An isoleucine on a loop of the target, a bacterial DUF5615 domain-containing protein, lay at the heart of this site, touched by both interface helices of a 70-residue minibinder. No experimental measurements were used, so every structure and binding effect here is a computational prediction.

The target sequence was: MRLFIDECLSPTFARQLAELGHDAIHPLHGGRRGQLDHTVKDACIAEDRVIVTENVGDFKALLGKEPIHPGLIALPQTGRVQGWALILAALAFLERQGRDPMDALVNHCLEFDETGKPRLHPLFAPD

The starting binder was: MTREEEIAQLRRDLAEVMQALEDVLRALWRVVRASGGRLLPELREVAEAAKRFFGPRADEIRRRLAEAEQ

Backbone model:
């Protein structure tokens, strides 16, 4: 997958994802530190990158206004060890959807419920 | 038609509208990827047109669901 790891998440996630064969970046290592959320959103759309973030509300609002976008993986705030486990669970869940993970996420958000179960749902702004 | 039958039908109609929109957007994004990843203004316009067509239809169905569920 092509992924953008949000600044508030550990930069080690991008390295670990790269070791698994994904194209993942983090702002600290990609020279993008301190960018505003709308700048991140625009760059990820232009680069076909799924945003991985704990800042769910802001990115849902920004992406929901776009006519088309690569999608969002929303993590609960759980710390680095649990956060990595949830990223792996998200990837495994997407592989089981019967289509390319990047295709499954177009205009969608992947979240986790209170029990840690992944849920994939459409992400569109109301008119 | 009973209220429960109306609600079930409205939920099916909403699912069909949303699935159609999702299918269009996924296909359009696959074209973007096949073309080197650039979202051309023409392709953006198609995505906006699809949302303008399907969006109000979905909103009307949601409104009718809210009324029927009261």
């Amino acid at each position: 997958m092509r992924l953008f790891i949000d600044e508030c998440l550990s930069p080690t996630f991008a390295r670990q994802l790269a070791e698994l064969g994904h194209d993942a970046i983090h702002p600290l290592h990609g020279g993008r530190r301190g960018q505003l959320d709308h700048t991140v959103k625009d760059a990820c759309i232009a680069e076909d990158r799924v945003i991985v973030t704990e800042n769910v509300g802001d990115f849902k609002a920004l992406l929901g206004k776009e006519p088309i976008h690569p999608g969002l993986i929303a993590l609960p705030q759980t710390g680095r060890v649990q956060g990595w486990a949830l990223i792996l669970a998200a990837l495994a869940f997407l592989e089981r959807q019967g289509r390319d993970p990047m295709d499954a996420l177009v205009n969608h958000c992947l979240e986790f419920d209170e029990t840690g179960k992944p849920r994939l749902h459409p992400l569109f702004a109301p008119d | 038609m009973t209220r429960e039958e109306e609600i079930a039908q409205l939920r099916r109609d909403l699912a069909e509208v949303m699935q159609a929109l999702e299918d269009v957007l996924r296909a359009l994004w696959r074209v973007v990827r096949a073309s080197g990843g650039r979202l051309l203004p023409e392709l953006r316009e198609v995505a906006e047109a699809a949302k303008r067509f399907f969006g109000p239809r979905a909103d009307e169905i949601r409104r009718r669901l809210a009324e029927a569920e009261q």

That isoleucine was the target's Ile68. Its neighbors Pro67, Val106 and Phe124 offered more nonpolar surface, and Asp48, Glu66 and Asp103 offered negative charge. Each candidate was made by mutating the running best, initially the starting binder.

We began with Leu25Tyr, in the binder's first helix, where leucine rested against the target's Ile68, Asn107 and Phe124. The variant probably bound far less strongly. No reliable pose emerged, but a rigid ring with a polar tip may have been a poor fit for the leucine's space.

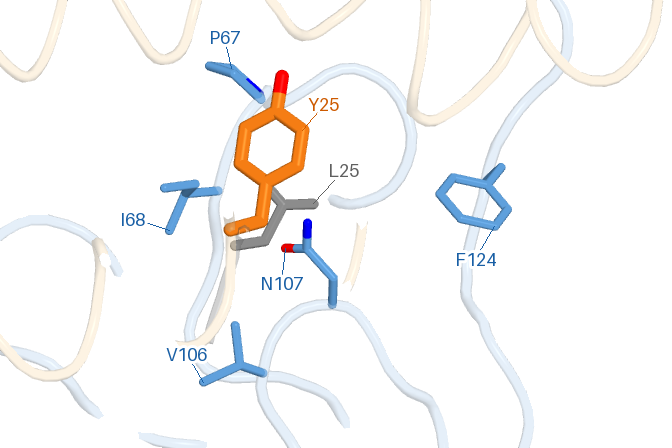
Leu25Tyr near the target's Ile68, Asn107 and Phe124, with the old side chain gray, the new one orange and target residues blue. The close-ups each come from a single predicted structure, whose polar contacts are dashed; only those that persist from model to model count as bonds in the text.

Next came Met18Arg, Ala47Lys and Asp59Asn. The methionine touched the target's Phe124, the alanine lay against Pro67 and Ile68, and the aspartate sat near the like-charged Asp127. This form was predicted to grip the target much less tightly. Its placement was uncertain. Two new charges at nonpolar contacts could have outweighed any relief of repulsion, though their effects could not be separated.

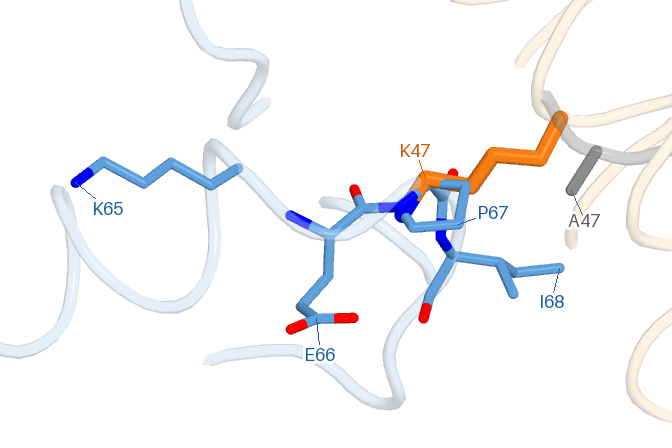
Ala47Lys overlaid on the earlier pose, beside the target's Pro67 and Ile68.

Lys51Glu changed a second-helix lysine that touched the target's Pro67 and hydrogen-bonded to the backbone of Glu66. With it in place, the binder appeared to outbind the running best, and it took over that role. Glutamate gave up the hydrogen bond but packed against both Pro67 and Phe124. That added contact may have paid for losses elsewhere, as the binder's Arg33 left the target's Met102 and its Leu39 left Ile68.

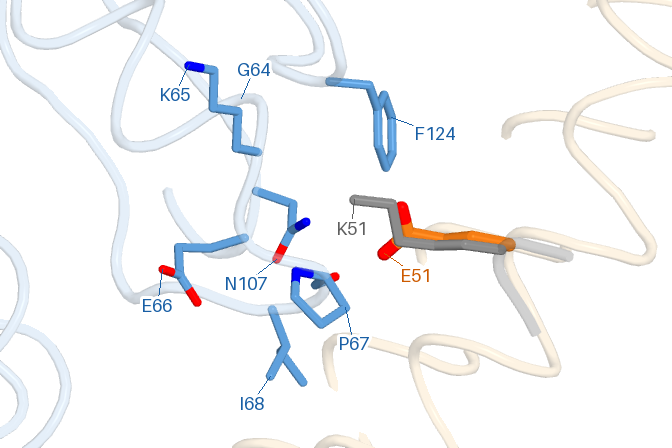
Lys51Glu with the target's Glu66, Pro67 and Phe124.

Leu25Trp returned to the leucine among the target's Ile68, Asn107 and Phe124. The change was predicted to hurt binding badly. The model could not settle on a complex. Tryptophan is largely nonpolar, so greasiness alone seemed insufficient here, and size probably mattered.

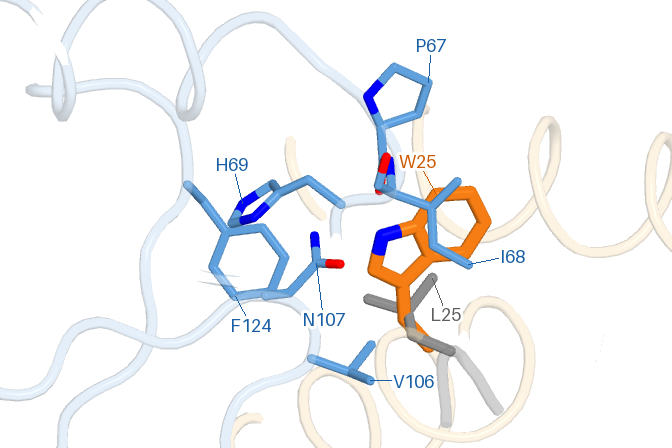
Leu25Trp overlaid on the earlier pose, among the target's Ile68, Asn107 and Phe124.

The next candidate combined Leu21Ile, Leu28Val and Glu48Leu. The original residues respectively packed on the target's Phe124, grazed Ile68 and leaned on Pro67. What they produced was much weaker predicted binding. Yet all three replacements packed on those same partners, and the binder's Leu39 regained Ile68, while its Arg30 lost packing on Asp103. These contacts did not explain so large a drop.

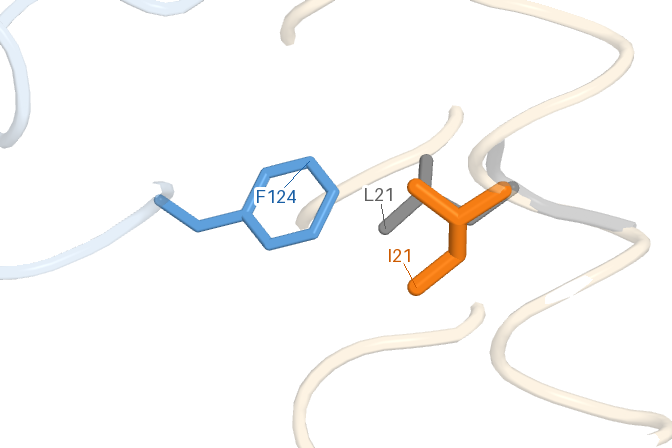
Leu21Ile beside the target's Phe124.

Arg30Glu reversed the charge of a first-helix residue that packed and formed a salt bridge with the target's Asp103. In comparison to the running best, this binder showed a loss of predicted affinity. The glutamate found no lasting partner, and the binder's Arg26 stopped packing on Ala104. Trading an attractive charge for a repulsive one was a plausible cause.

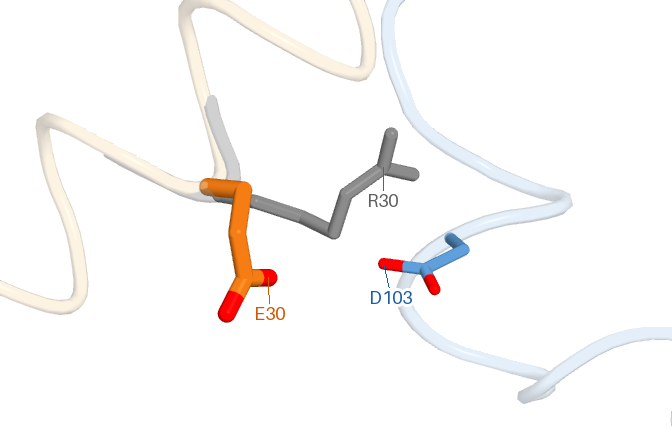
Arg30Glu and the target's Asp103.

Then came Leu21Lys, Leu25Ile and Arg26Asn. Both leucines touched the target's Phe124. The arginine, despite lying near the positive Arg99, packed on it and on Asp103, Ala104 and Val106, and hydrogen-bonded to the backbones of Asp103 and Ala104. The variant probably bound far less strongly. Lysine only brushed Phe124, isoleucine kept Ile68 and Asn107 but lost Phe124, and asparagine made neither hydrogen bond. Two anchoring points seemed to have loosened together.

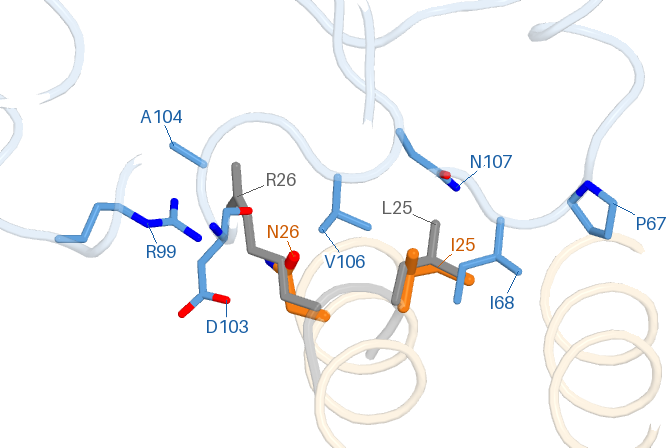
Arg26Asn and Leu25Ile with the target's Ile68, Asp103, Ala104, Val106 and Asn107.

Arg26Ile, Trp29Phe and Glu51Pro altered that same arginine, the glutamate on the target's Pro67 and Phe124, and a broadly engaged tryptophan. Its ring covered the target's Ile45, Asp48, Ile68, Pro70 and Val106, and hydrogen-bonded to Asp48. This form was expected to grip much less tightly. No dependable pose was found. Neither isoleucine nor phenylalanine can donate a side-chain hydrogen bond, and proline disrupts helices, so any of the three might have contributed.

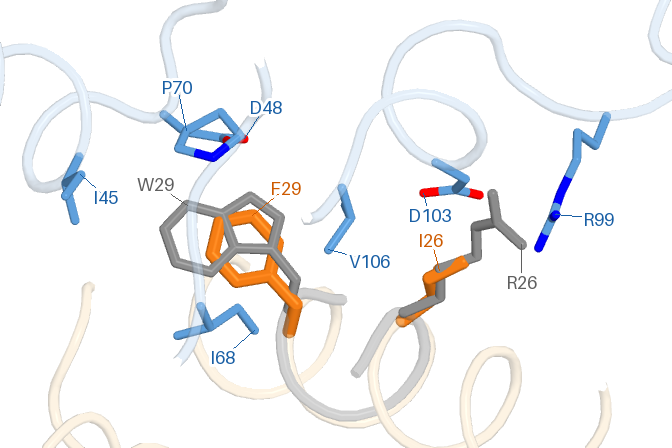
Trp29Phe and Arg26Ile with the target's Ile45, Asp48, Ile68, Asp103 and Val106.

Ala47Leu enlarged the small second-helix residue facing the target's Pro67 and Ile68. With leucine in place, the binder appeared to fall far short of the running best. It had no convincing docked arrangement. The helix probably approached the loop too closely for a long side chain, which would also fit the earlier lysine.

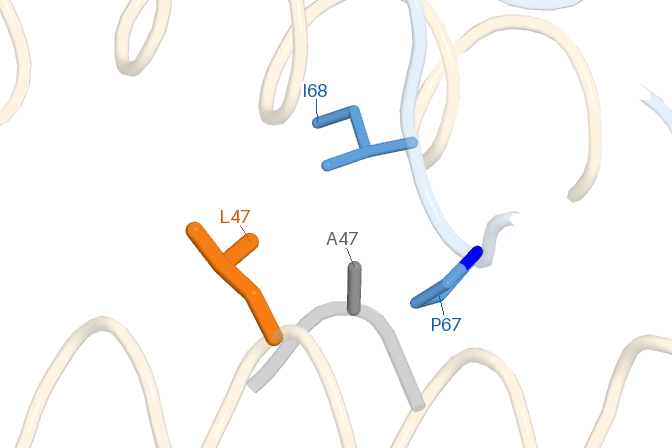
Ala47Leu overlaid on the earlier pose, facing the target's Pro67 and Ile68.

Glu22Leu, Leu25Glu and Glu51Asp followed. The old residues touched, in turn, the target's His108, the patch around Ile68, and Pro67 with Phe124. Together the changes were predicted to hurt binding severely. The pose was unresolved. Burying a charge at position 25 was a reasonable suspect, but the other mutations could have shared the blame.

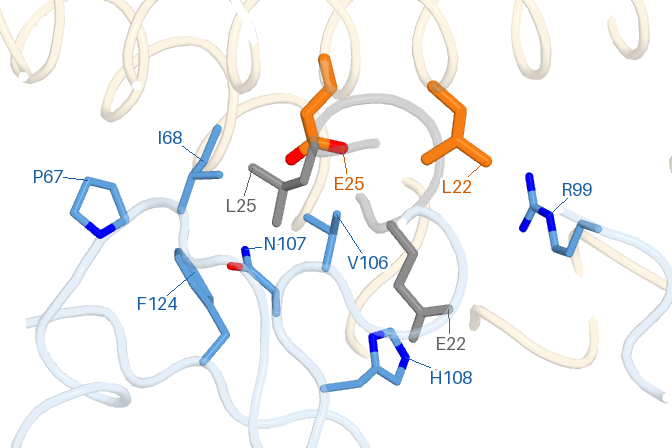
Leu25Glu and Glu22Leu near the target's Ile68, Asn107, His108 and Phe124.

Arg26Glu put a negative charge where arginine sat near the target's Arg99 and bonded to the backbones of Asp103 and Ala104. What it produced was far weaker computed binding. No trustworthy complex formed in the model. Although glutamate might attract Arg99, it cannot donate hydrogen bonds to backbone carbonyls, and arginine's reach and bonding apparently mattered more.

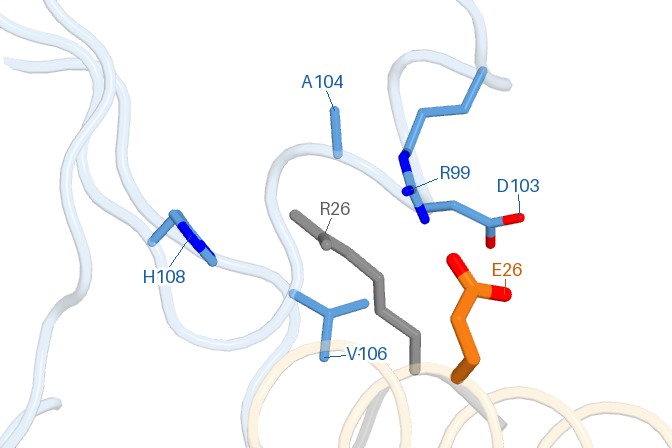
Arg26Glu overlaid on the earlier pose, near the target's Arg99, Asp103 and Ala104.

Leu40Lys replaced a second-helix leucine that only skimmed the target's Ile45, Ala46 and Ile68. Compared with the running best, it showed a large loss of predicted affinity. The pose was uncertain, and such light contacts hardly explained the result. Perhaps leucine also supported the binder's own fold.

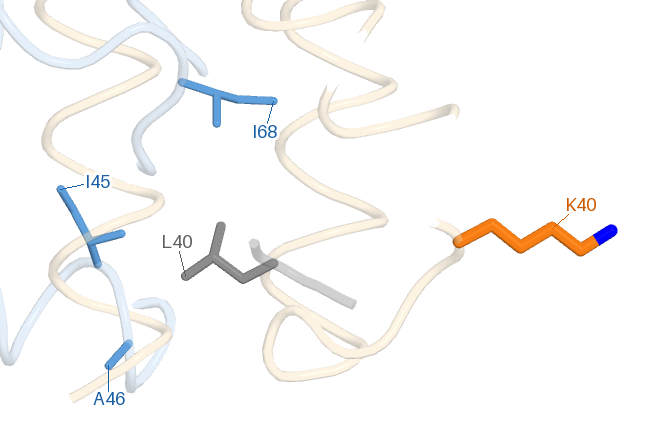
Leu40Lys overlaid on the earlier pose, near the target's Ile45, Ala46 and Ile68.

Arg30Tyr exchanged the arginine paired with the target's Asp103 for an aromatic residue. The variant probably bound much less strongly. It could not be placed with confidence. Like glutamate, tyrosine could not keep the salt bridge, and its bulk may have added a further cost.

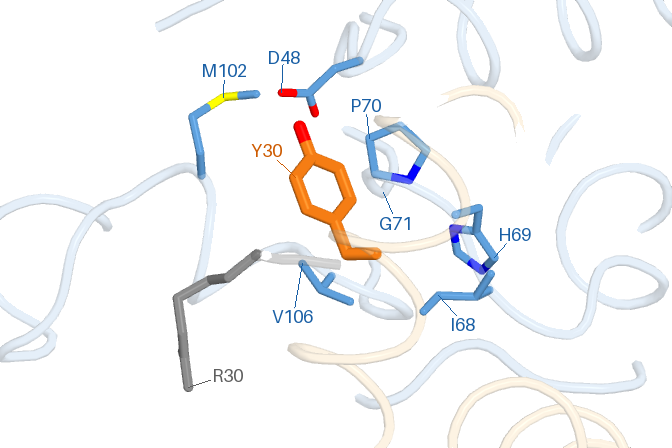
Arg30Tyr overlaid on the earlier pose, with the target's Asp48, Pro70, Met102 and Val106.

Leu25Asn put a polar residue of similar size where leucine met the target's Ile68, Asn107 and Phe124. This form was predicted to grip far less tightly. No reliable binding mode appeared. Taken with the aromatic replacements, this suggested that the position needed both leucine's shape and its nonpolar character.

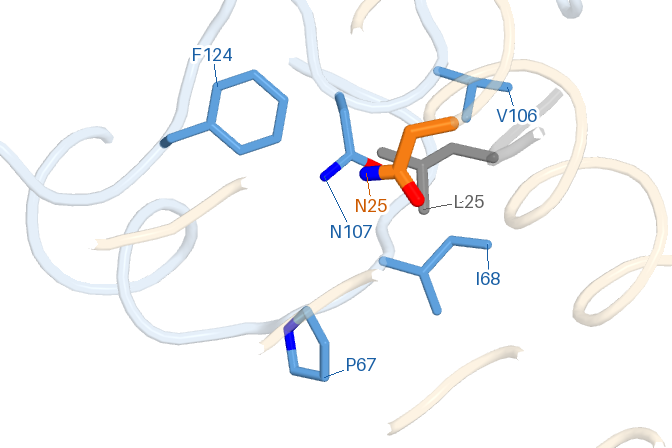
Leu25Asn overlaid on the earlier pose, among the target's Ile68, Asn107 and Phe124.

Leu25Tyr, Arg26Tyr and Arg30His placed rings at the leucine against the target's Ile68 and at two arginines contacting Asp103. With these in place, the binder appeared to underperform the running best by a wide margin. Its position on the target was undetermined. Leu25Tyr had already fared poorly alone, so little could be inferred about its companions.

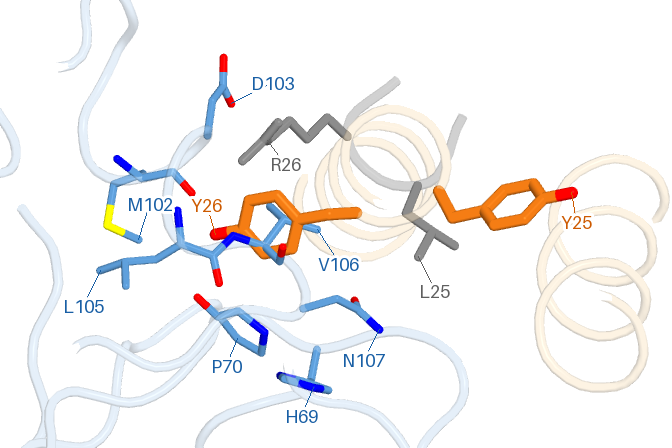
Arg26Tyr and Leu25Tyr overlaid on the earlier pose, near the target's Asp103, Val106 and Asn107.

Arg33Lys, Ala47Ser and Glu48Asp were chemically conservative mutations. The arginine formed salt bridges with the target's Asp48 and Asp103, the alanine touched Pro67 and Ile68, and the glutamate touched Pro67. The changes were expected to hurt binding greatly. No clear pose remained. Lysine may have been less able to span two aspartates, and serine and aspartate favor helices less than the residues they replaced, but no single cause was isolated.

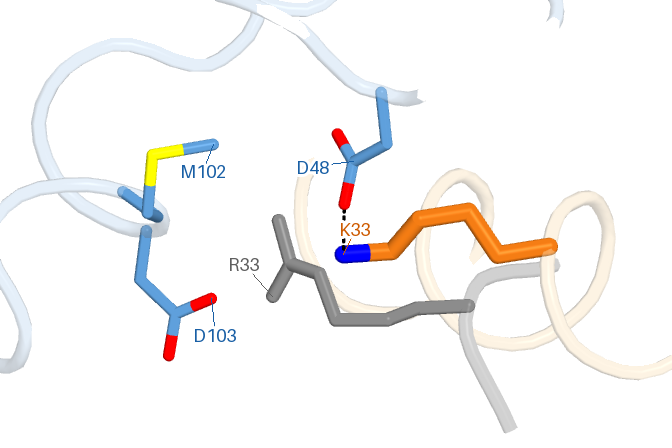
Arg33Lys with the target's Asp48, Met102 and Asp103.

Another candidate carried Glu6Arg, Leu28Ile and Glu51His. The binder's Glu6 had no steady target contact, its Leu28 grazed the target's Ile68, and its Glu51 packed on Pro67 and Phe124. What these produced was tighter predicted binding, and this became the running best. Arg6 stayed clear of the target, Ile28 packed on Ile68, and His51 kept both partners while adding a hydrogen bond to Pro67's backbone. Either interface gain could have helped, but no mutation could be credited alone.

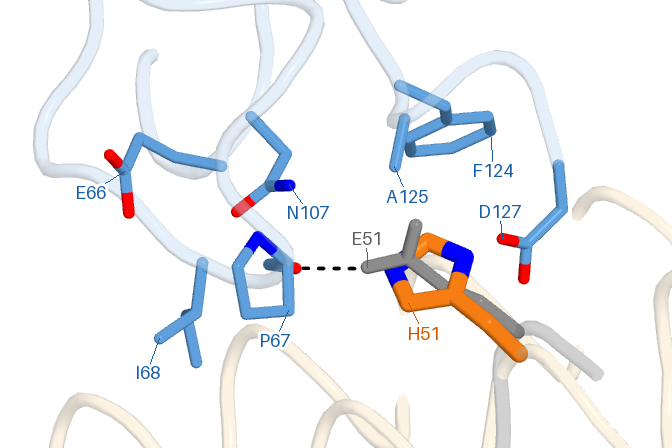
Glu51His with the target's Pro67, Ile68 and Phe124.

Glu48Gln removed the charge from the binder glutamate resting on the target's Pro67. Against the running best, it showed a loss of predicted affinity. Glutamine kept that contact. Elsewhere, the binder's Arg33 regained Met102 and its Leu39 regained Ile68, while its Leu40 lost packing on Ile45. This mixed exchange gave no clear explanation.

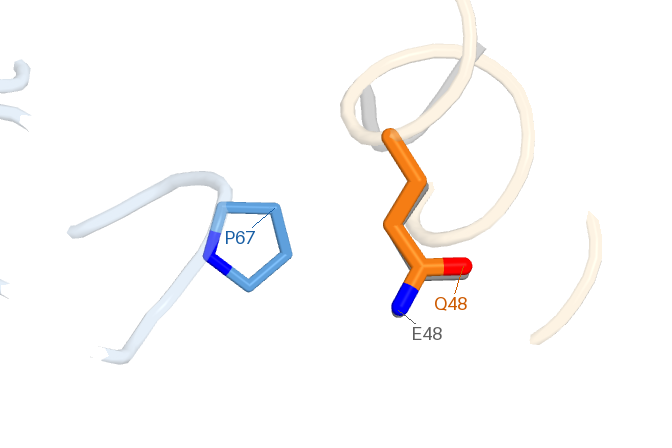
Glu48Gln beside the target's Pro67.

Arg26Phe, Trp29Leu and Leu40Val changed the arginine bonded to the target's backbone, the tryptophan bonded to Asp48, and the leucine now packed on Ile45. The variant probably bound far less strongly. Phenylalanine merely brushed Asp103 and Val106, leucine kept only Ile68 and Val106, and valine lost steady contact. New backbone hydrogen bonds, from the binder's Arg33 to Met102 and its Leu39 to Ala46, apparently could not compensate.

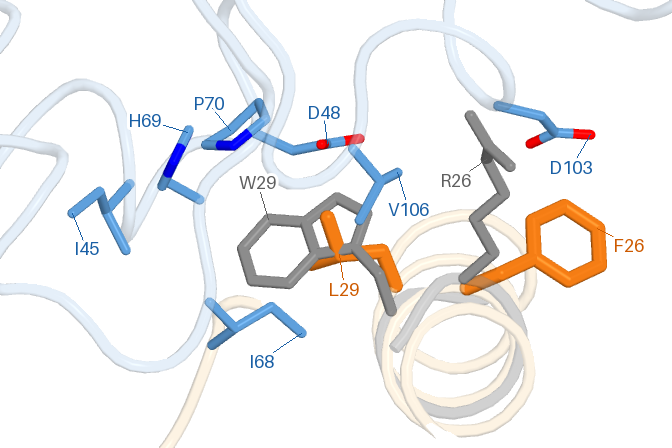
Trp29Leu and Arg26Phe with the target's Asp48, Ile68, Asp103 and Val106.

The best design overall carried Glu6Arg, Leu28Ile and Lys51His, the last reached by way of glutamate. It was predicted to bind far better than the start, with a confidently modelled interface.

Its sequence was: MTREERIAQLRRDLAEVMQALEDVLRAIWRVVRASGGRLLPELREVAEAAHRFFGPRADEIRRRLAEAEQ

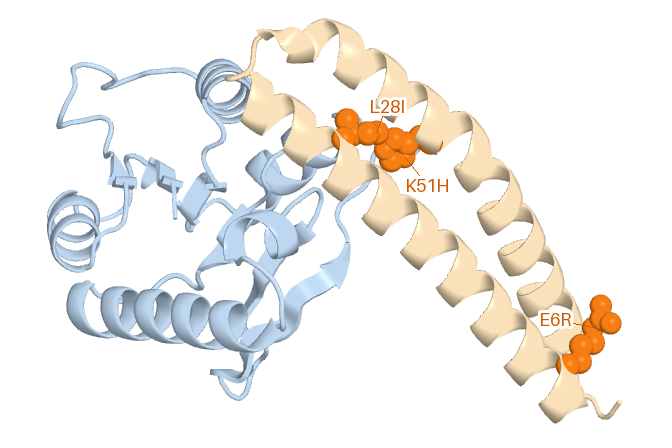
The whole final complex, with the target pale blue, the binder pale orange and side chains differing from the start as orange spheres.

So what did this target want? The predictions favored a closely fitted nonpolar center, with the binder's Leu25 against the target's Ile68 and Phe124, and a small Ala47 against Pro67 and Ile68. The binder's Trp29 supplied broad packing and a hydrogen bond, although it was only changed alongside other residues. Around that center, they favored arginine at binder position 26 for backbone hydrogen bonds, and at 30 and, less certainly, 33 for the target's aspartates. The binder's Arg44 paired with Glu66 but was never varied.

At binder position 51, they favored a side chain reaching both Pro67 and Phe124, with histidine appearing alongside Ile28 in the best combination. Leu40 and Glu48 of the binder also seemed worth keeping. They disfavored bulky or polar residues at 25, enlarging 47, adding charge at 40, and replacing the arginines at 26 and 30, even where a like charge nearby made a swap look attractive.